The target was the flagellar protein FliT from Enterobacter agglomerans.

Target sequence: MPHNALLQTEDLLASSTELLAFATAEDWVNFGELMPQYMLRLQALCNVCFALNDPDAQAQIKPVMLRLQAQHDAVISHTRNRLDQLSYAVTSLQKSRNTARAYSDF

Starting binder sequence: FNILLAIILMKLLALGVFSDDMTDDEVTDAIDDILDDVEELIDQGDPSVVGFIQNILRILDDHAEKRGGISPETVRTIRRLRRRV

Co-folded model of the target and the binder:
């Protein structure tokens, strides 16, 4: 129902504010504890939004979704930085191991 | 949890809400962006995310069929990835 999708979007917006606060503080432990349930709700809302055919409900959700999208963009930015840090560390270890292996083979 | 999966779901939600407001090219680009991340997620080989991947690809396949105007190459990529999962 259109009102249920709006309520789900508003509920998710409140949770995303907490996620963003954790990401901003680099509190990845608490971020990681909240994110699994957030992802389940996110998937459920995706299913609802793609099935939604009610123009009035769509119009009501879009302003809230713009706010949610801005928070998601910020969360994505923080998590991409974290992924890059982890990927760089892994790549650096792999390069060191690959260099040592190549030297040994020589 | 898998952070790349979270990013994919965030992008997917925005698409579900705003697809009607986007041009055909903008939607194709958005789907291609999501599919790049999905392919990366599949390549990680994490069995715990398979159900999420299948649902994401089903949503995209159904959306591309219903909306129309999506690049045939993008549609082929969706279906190729569905066969992999």
């Amino acid at each position: 129902m259109p009102h249920n999708a709006l309520l789900q979007t508003e509920d998710l917006l409140a949770s995303s504010t907490e996620l963003l606060a954790f990401a901003t503080a680099e509190d990845w432990v608490n971020f990681g504890e909240l994110m699994p349930q957030y992802m389940l709700r996110l998937q459920a809302l995706c299913n609802v939004c793609f099935a939604l055919n009610d123009p009035d409900a769509q119009a009501q959700i879009k302003p809230v979704m713009l706010r949610l999208q801005a928070q998601h963009d910020a969360v994505i930015s923080h998590t991409r930085n974290r992924l890059d840090q982890l990927s760089y560390a892994v790549t650096s270890l792999q390069k060191s191991r690959n260099t040592a292996r190549a030297y040994s083979d020589f | 949890f898998n952070i790349l999966l979270a990013i994919i779901l965030m992008k997917l939600l925005a698409l579900g809400v705003f697809s009607d407001d986007m041009t055909d090219d903008e939607v194709t680009d958005a789907i291609d962006d999501i599919l790049d991340d999905v392919e990366e997620l599949i390549d990680q080989g994490d069995p715990s995310v398979v159900g999420f991947i299948q649902n994401i690809l089903r949503i995209l396949d159904d959306h591309a069929e219903k909306r129309g105007g999506i690049s045939p190459e993008t549609v082929r990529t969706i279906r190729r990835l569905r066969r992999r999962v």

Binding was never measured, and all structures and effects described here are computational predictions.

The first design changed binder Val49 to Gly and was predicted to leave binding about the same. Neither residue made steady contact with the target from this site in helix 3. The starting sequence remained the baseline, which was replaced only when a design improved on it.

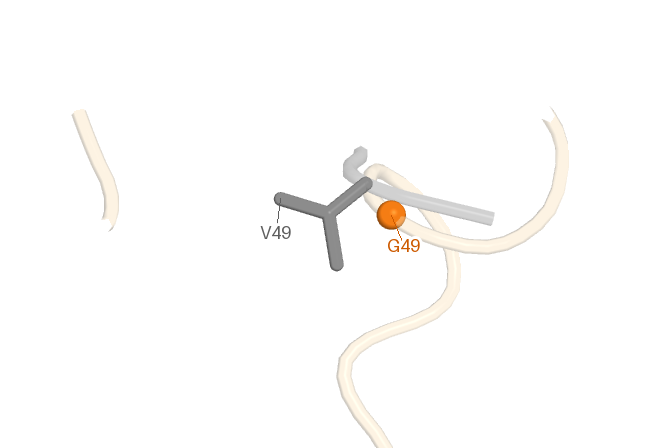
Val49 to Gly, with no target residue near enough to draw; close-ups show old side chains in gray, new ones in orange and target residues in blue. In every panel, a dashed line is a polar contact in that particular model; the text follows the consensus of the predictions, so the two can differ.

Mutating Phe18 to Gln together with Asn55 to Ser was predicted to diminish binding. In helix 1, Phe18 had packed against target Lys62, Met65 and Leu66, whereas Gln18 hydrogen-bonded to Gln69 instead. In helix 3, Ser55 kept the hydrogen bond that Asn55 had made to target Gln43 but lost the one to Asn47. Either change could have been responsible.

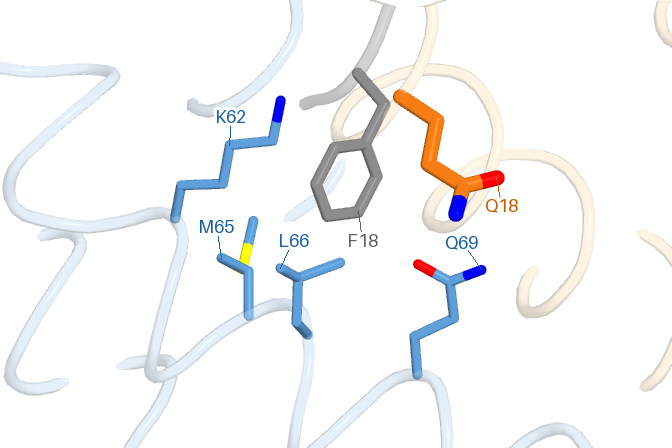
Phe18 to Gln, with target Lys62, Met65, Leu66 and Gln69.

Asn55 to Phe left the expected affinity essentially unchanged. The ring lay against target Gln43, Cys46 and Asn47, so nonpolar contact may have made up for the lost hydrogen bonds.

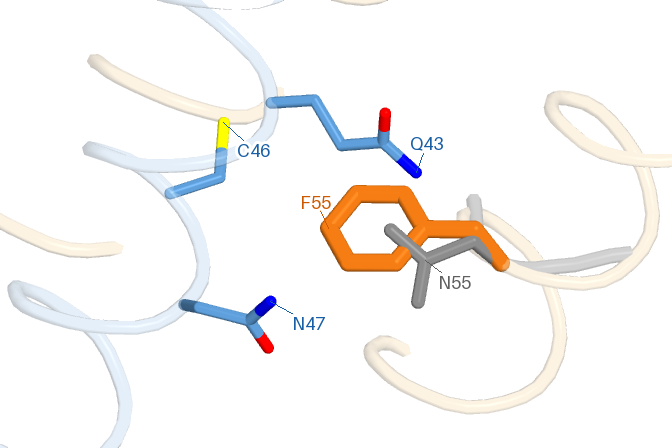
Asn55 to Phe, with target Gln43, Cys46 and Asn47.

The design with Phe18 to Leu was expected to be a weaker binder. Like Gln18, Leu18 met target Gln69 rather than Lys62, Met65 and Leu66. Hydrophobicity alone thus seemed insufficient, and covering this patch probably required the larger aromatic ring.

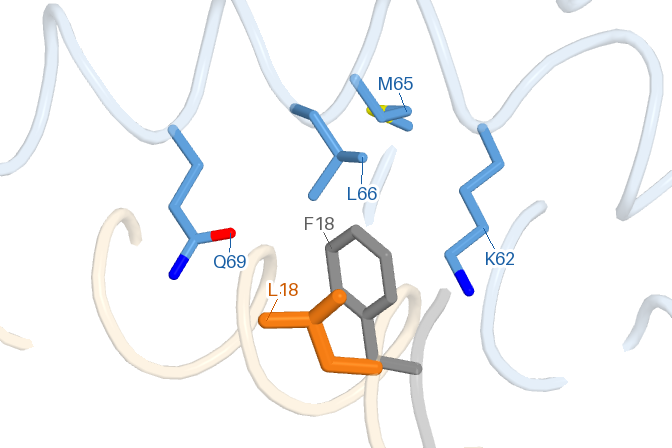
Phe18 to Leu, with target Lys62, Met65, Leu66 and Gln69.

Combining Ala6 to Gly with Leu13 to Gln gave a large predicted loss. Leu13, in helix 1, had nestled among target Leu42, Leu45, Cys46, Cys49 and Met65, and Gln13 retained only Leu42 and Met65. Gly6 all but lost the contacts of Ala6 with target Met35 and Met39. A polar amide in a nonpolar pocket and a helix-weakening glycine were both plausible causes.

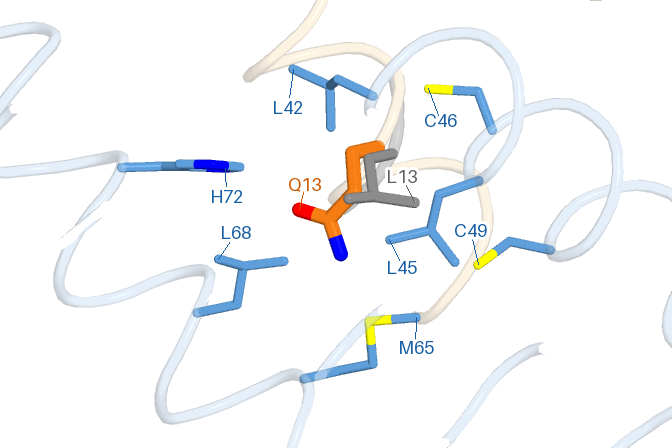
Leu13 to Gln, with target residues including Leu42, Leu45, Cys46, Cys49 and Met65.

Leu13 to Ile was comparable to the baseline by the score. Ile13 no longer reached target Cys49 but kept the rest of the pocket, which apparently tolerated a differently branched hydrocarbon.

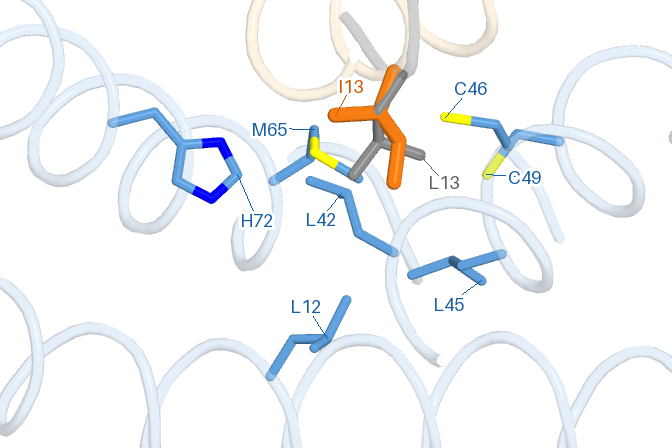
Leu13 to Ile, with target residues including Leu42, Leu45, Cys46, Cys49 and Met65.

Asn2 to His with Leu13 to Phe was also predicted to have little effect on binding. Both residues at position 2, in the binder's N-terminal loop, only grazed target Met39. Phe13 occupied the pocket, giving up target Cys46 and adding Thr9 and Leu68, which suggested room for a larger nonpolar side chain.

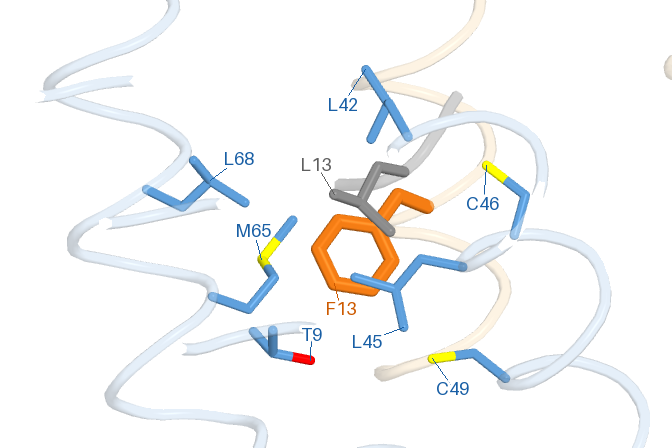
Leu13 to Phe, with target Thr9, Leu42, Leu45, Cys46, Cys49, Met65 and Leu68.

For Phe52 to Tyr, the prediction was no appreciable change in affinity. Either ring rested on target Gln43 from helix 3, and the added hydroxyl found no hydrogen-bond partner on the target.

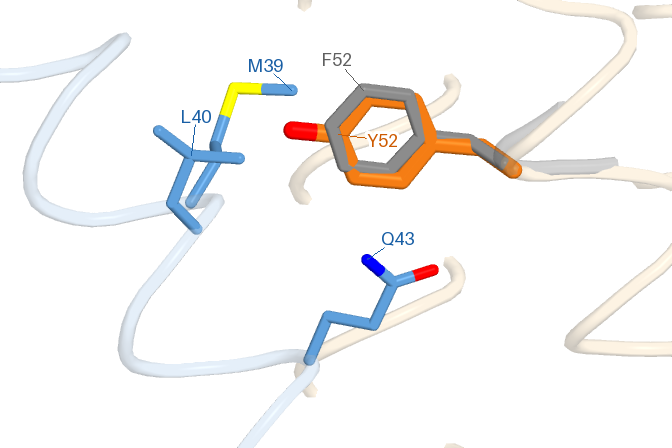
Phe52 to Tyr, with target Met39, Leu40 and Gln43.

Gly16 to Ala was predicted to boost binding. Gly16 had scarcely reached target Cys49 and Phe50, whereas the new methyl group packed against both. It probably filled a small gap and may also have stiffened helix 1. Contacts shifted elsewhere too, with binder Ile3 gaining target Ile76 and Arg80. This design became the baseline.

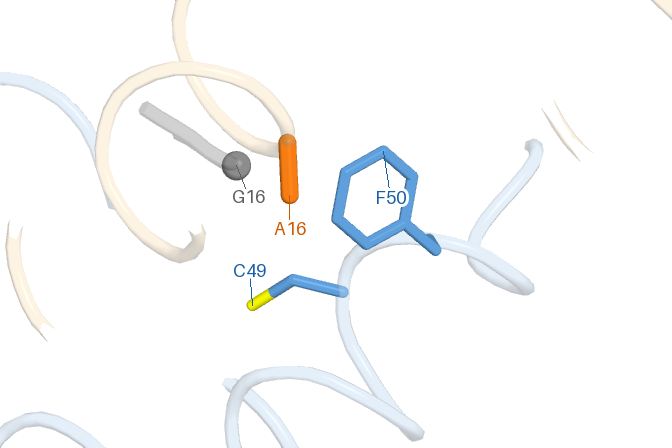
Gly16 to Ala, with target Cys49 and Phe50.

On the Ala16 baseline, Leu5 to Ile plus Met10 to Gln was expected to reduce affinity. Ile5 preserved the contact of Leu5 with target Met39. Met10, in helix 1, had by now settled against target Leu42, Met65, Leu68, Gln69 and His72. Gln10 stayed on His72 and hydrogen-bonded to Gln69 and Asp73, but left the nonpolar residues. That lost packing was the likelier cause, although neither mutation was tested alone.

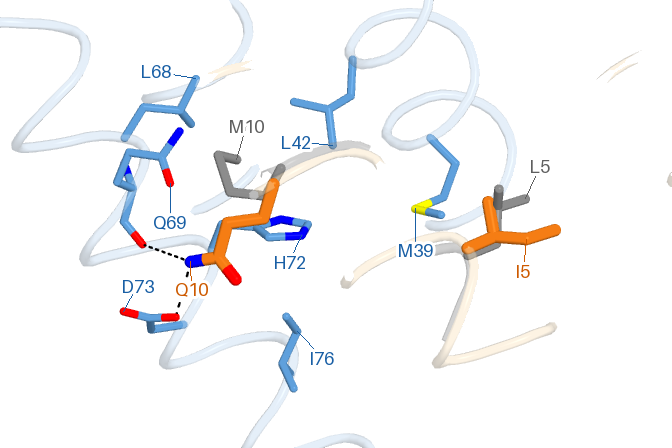
Met10 to Gln and Leu5 to Ile, with target residues including Met39, Leu42, Leu68, Gln69, His72 and Asp73.

Ala6 to Asn was neutral by the score. Asn6 kept the contact with target Met39 and a backbone hydrogen bond to His72, and its added packing on His72 brought no evident benefit.

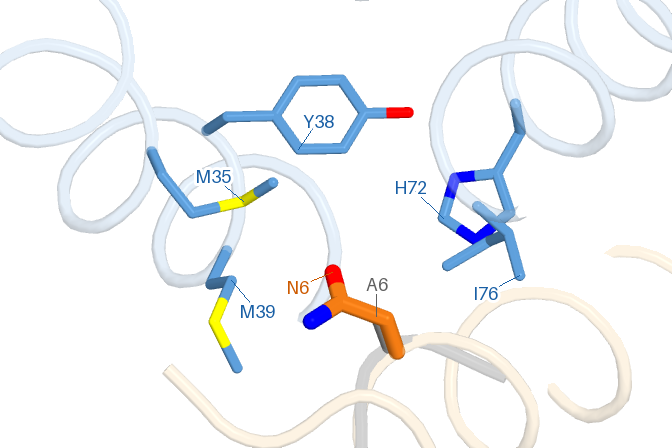
Ala6 to Asn, with target Met35, Tyr38, Met39, His72 and Ile76.

A design carrying Met10 to Ser and Leu13 to Glu was expected to be a much weaker binder. Ser10 traded the methionine's packing for hydrogen bonds to target Gln69 and Asp73. Glu13 left Leu42, Leu45, Cys46 and Cys49 and lay against target Met65, Leu68 and Gln69. Burying a carboxylate is costly, and the new polar contacts apparently could not replace the hydrophobic ones.

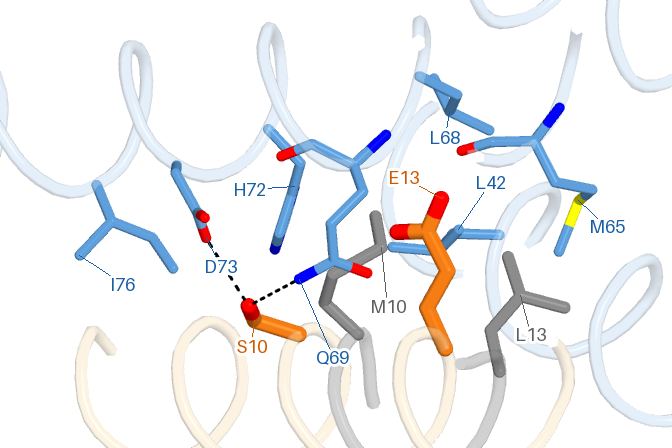
Leu13 to Glu and Met10 to Ser, with target residues including Leu42, Met65, Leu68, Gln69, His72 and Asp73.

Leu9 to Ile with Leu15 to Ser, both in helix 1, was predicted to diminish binding sharply. Ile9 kept target Leu42 while exchanging Gln43 for Met39. Ser15 hardly reached target Phe50, against which Leu15 had packed. Uncovering that ring may have mattered, but the effect of Ile9 could not be separated from it.

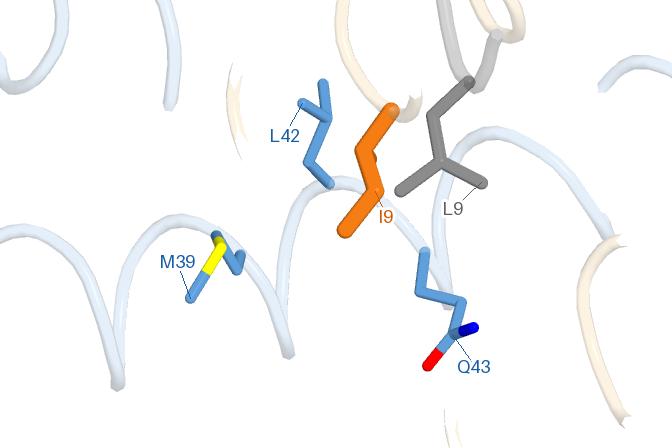
Leu9 to Ile, with target Met39, Leu42 and Gln43.

Pairing Ala16 to Ile with Val17 to Glu was far inferior by the score. Ile16 kept target Cys49 and Phe50 and added Cys46. Val17 had fitted against target Cys49, Ile61, Lys62 and Met65, but Glu17 held only Met65 and formed no salt bridge with Lys62. A charge probably suited this largely nonpolar site poorly, though crowding by Ile16 could also have contributed.

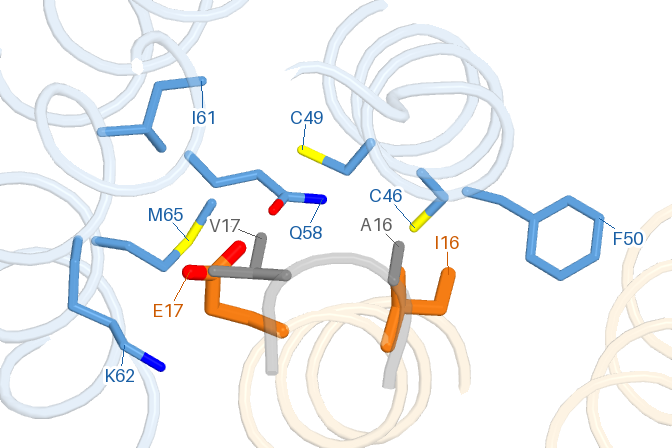
Val17 to Glu and Ala16 to Ile, with target residues including Cys46, Cys49, Phe50, Ile61, Lys62 and Met65.

Leu13 to Tyr together with Phe52 to Tyr produced a large predicted loss. Tyr13 made the same packing contacts as Phe13 had, plus a hydrogen bond to target Thr9. Tyr52 kept target Gln43 but lost Met39 and Leu40, which Phe52 touched in this baseline. Since Tyr52 had been neutral in the starting sequence, a poorly accommodated hydroxyl at position 13 was the likelier cause, though the contacts alone did not explain so large a drop.

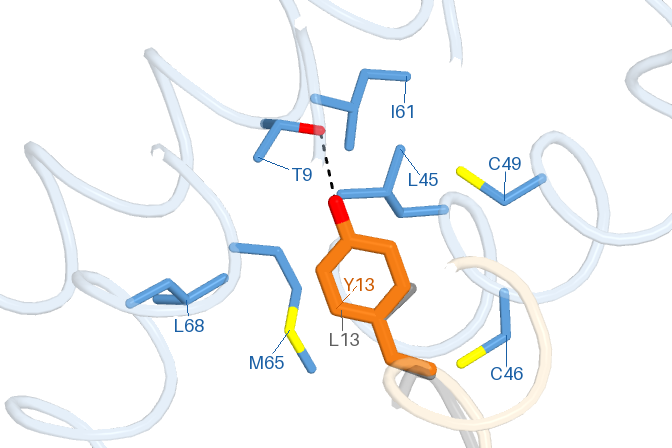
Leu13 to Tyr, with target residues including Thr9, Leu45, Cys49, Met65 and Leu68.

Introducing Leu15 to Trp and Asn55 to Asp was expected to reduce affinity greatly. Trp15 still packed on target Phe50, while Asp55 lost the hydrogen bonds to Gln43 and Asn47. Phe55 had given up those bonds without penalty, so their loss alone seemed insufficient. An unpaired charge with no compensating packing, or the bulk of Trp15, might have been responsible.

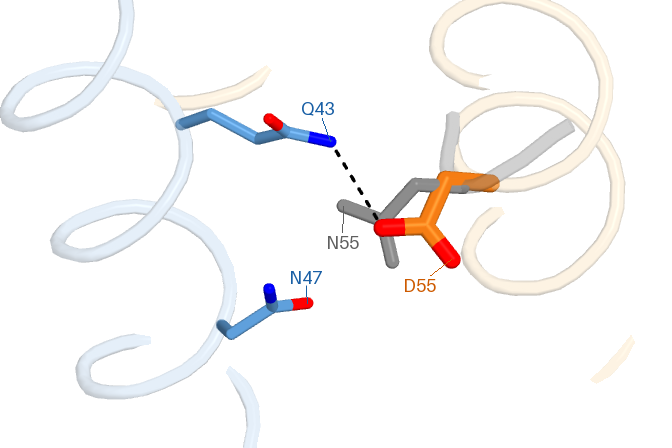
Asn55 to Asp, with target Gln43 and Asn47.

Phe52 to Tyr combined with Ile59 to Leu was expected to enhance affinity. Tyr52 again touched only target Gln43. In helix 3, Leu59 kept the contacts of Ile59 with target Asn47 and Phe50 and extended to Cys46. The earlier neutral result for Tyr52 pointed to a better fit of Leu59, although that mutation was not tested alone. Both were carried into the baseline.

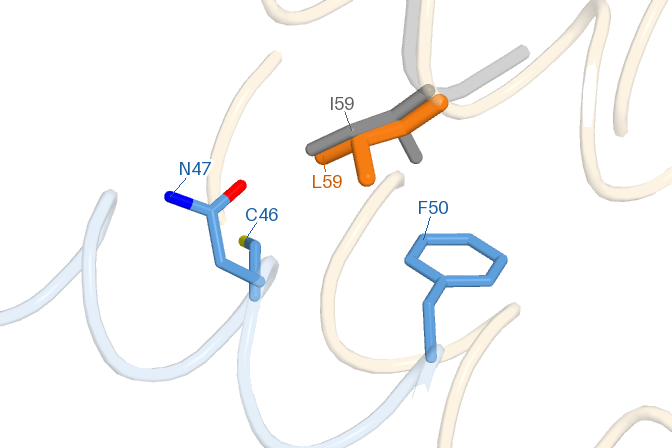
Ile59 to Leu, with target Cys46, Asn47 and Phe50.

Against this baseline, Ile3 to Arg with Leu13 to Arg was predicted to diminish binding severely. At the start of helix 1, Arg3 lost target Thr79 and Leu83 and brought its positive charge near target Arg80. Arg13 kept Leu45 and Met65 and reached Leu68, but lost Leu42, Cys46 and Cys49. Both electrostatic repulsion and a charge at the nonpolar pocket probably contributed.

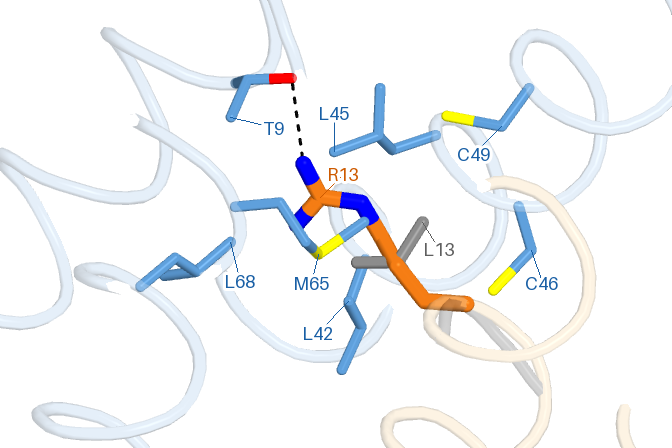
Leu13 to Arg, with the old binder laid onto the new pose and target residues including Leu42, Leu45, Cys46, Cys49, Met65 and Leu68.

Val17 to Ile left predicted binding much as it was. Ile17 kept target Cys49, Ile61 and Lys62 but not Met65, and binder Asp20 lost its salt bridge to Lys62. The extra carbon offered no apparent advantage, and Val17 was retained.

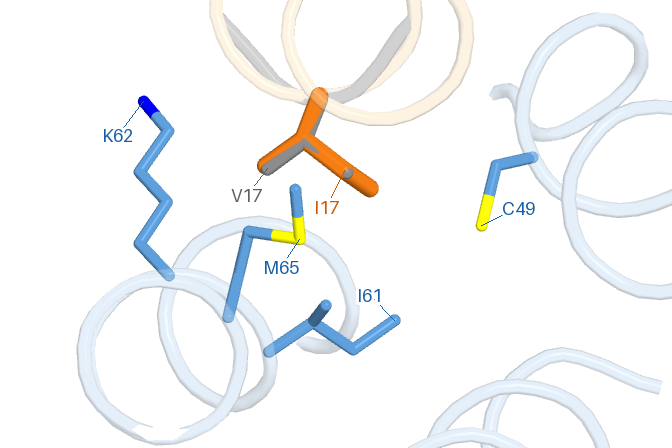
Val17 to Ile, with target Cys49, Ile61, Lys62 and Met65.

The best design overall carried Gly16 to Ala, Phe52 to Tyr and Ile59 to Leu. It was expected to be a much stronger binder than the starting sequence, and its interface was modelled with confidence.

Final binder sequence: FNILLAIILMKLLALAVFSDDMTDDEVTDAIDDILDDVEELIDQGDPSVVGYIQNILRLLDDHAEKRGGISPETVRTIRRLRRRV

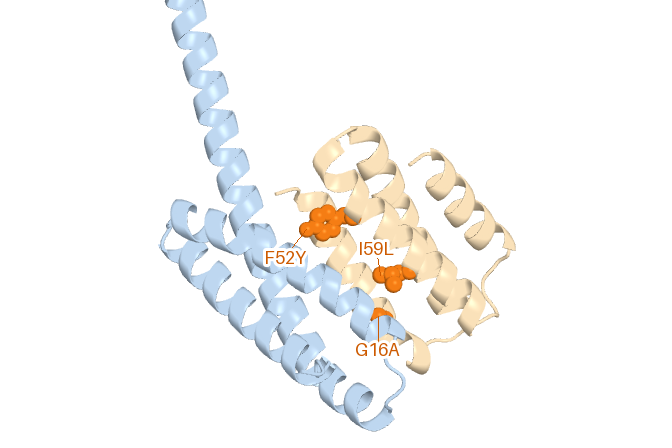
The final complex, with the target in pale blue, the binder in pale orange and the side chains that differ from the start as orange spheres.

Overall, the predictions favored a continuous nonpolar face on binder helix 1. Position 13 accepted Leu, Ile or Phe in the pocket around target Leu42, Leu45 and Met65. Met suited position 10 near target Leu68 and His72, Ala was preferred to Gly at 16 beside Cys49 and Phe50, Val or Ile served at 17, and Phe was the best residue tried at 18, over Lys62, Met65 and Leu66. Binder Ile3, Leu9, Leu12 and Leu15 extended this face, while Asp20 and Asp21 paired with target Lys62. On helix 3, the favored combination was Leu59 against target Cys46 and Phe50, an aromatic ring at 52, and Asn or Phe at 55 beside Gln43 and Asn47.

The predictions argued against polar or charged side chains at binder positions 10, 13 and 17, even where they formed new hydrogen bonds, and against Ser or Trp at 15, Asp at 55 and a positive charge near target Arg80. Those warnings came from paired mutations and were less certain for any single position. The predicted gains came with small, conservative changes that added packing around target Cys46, Cys49 and Phe50.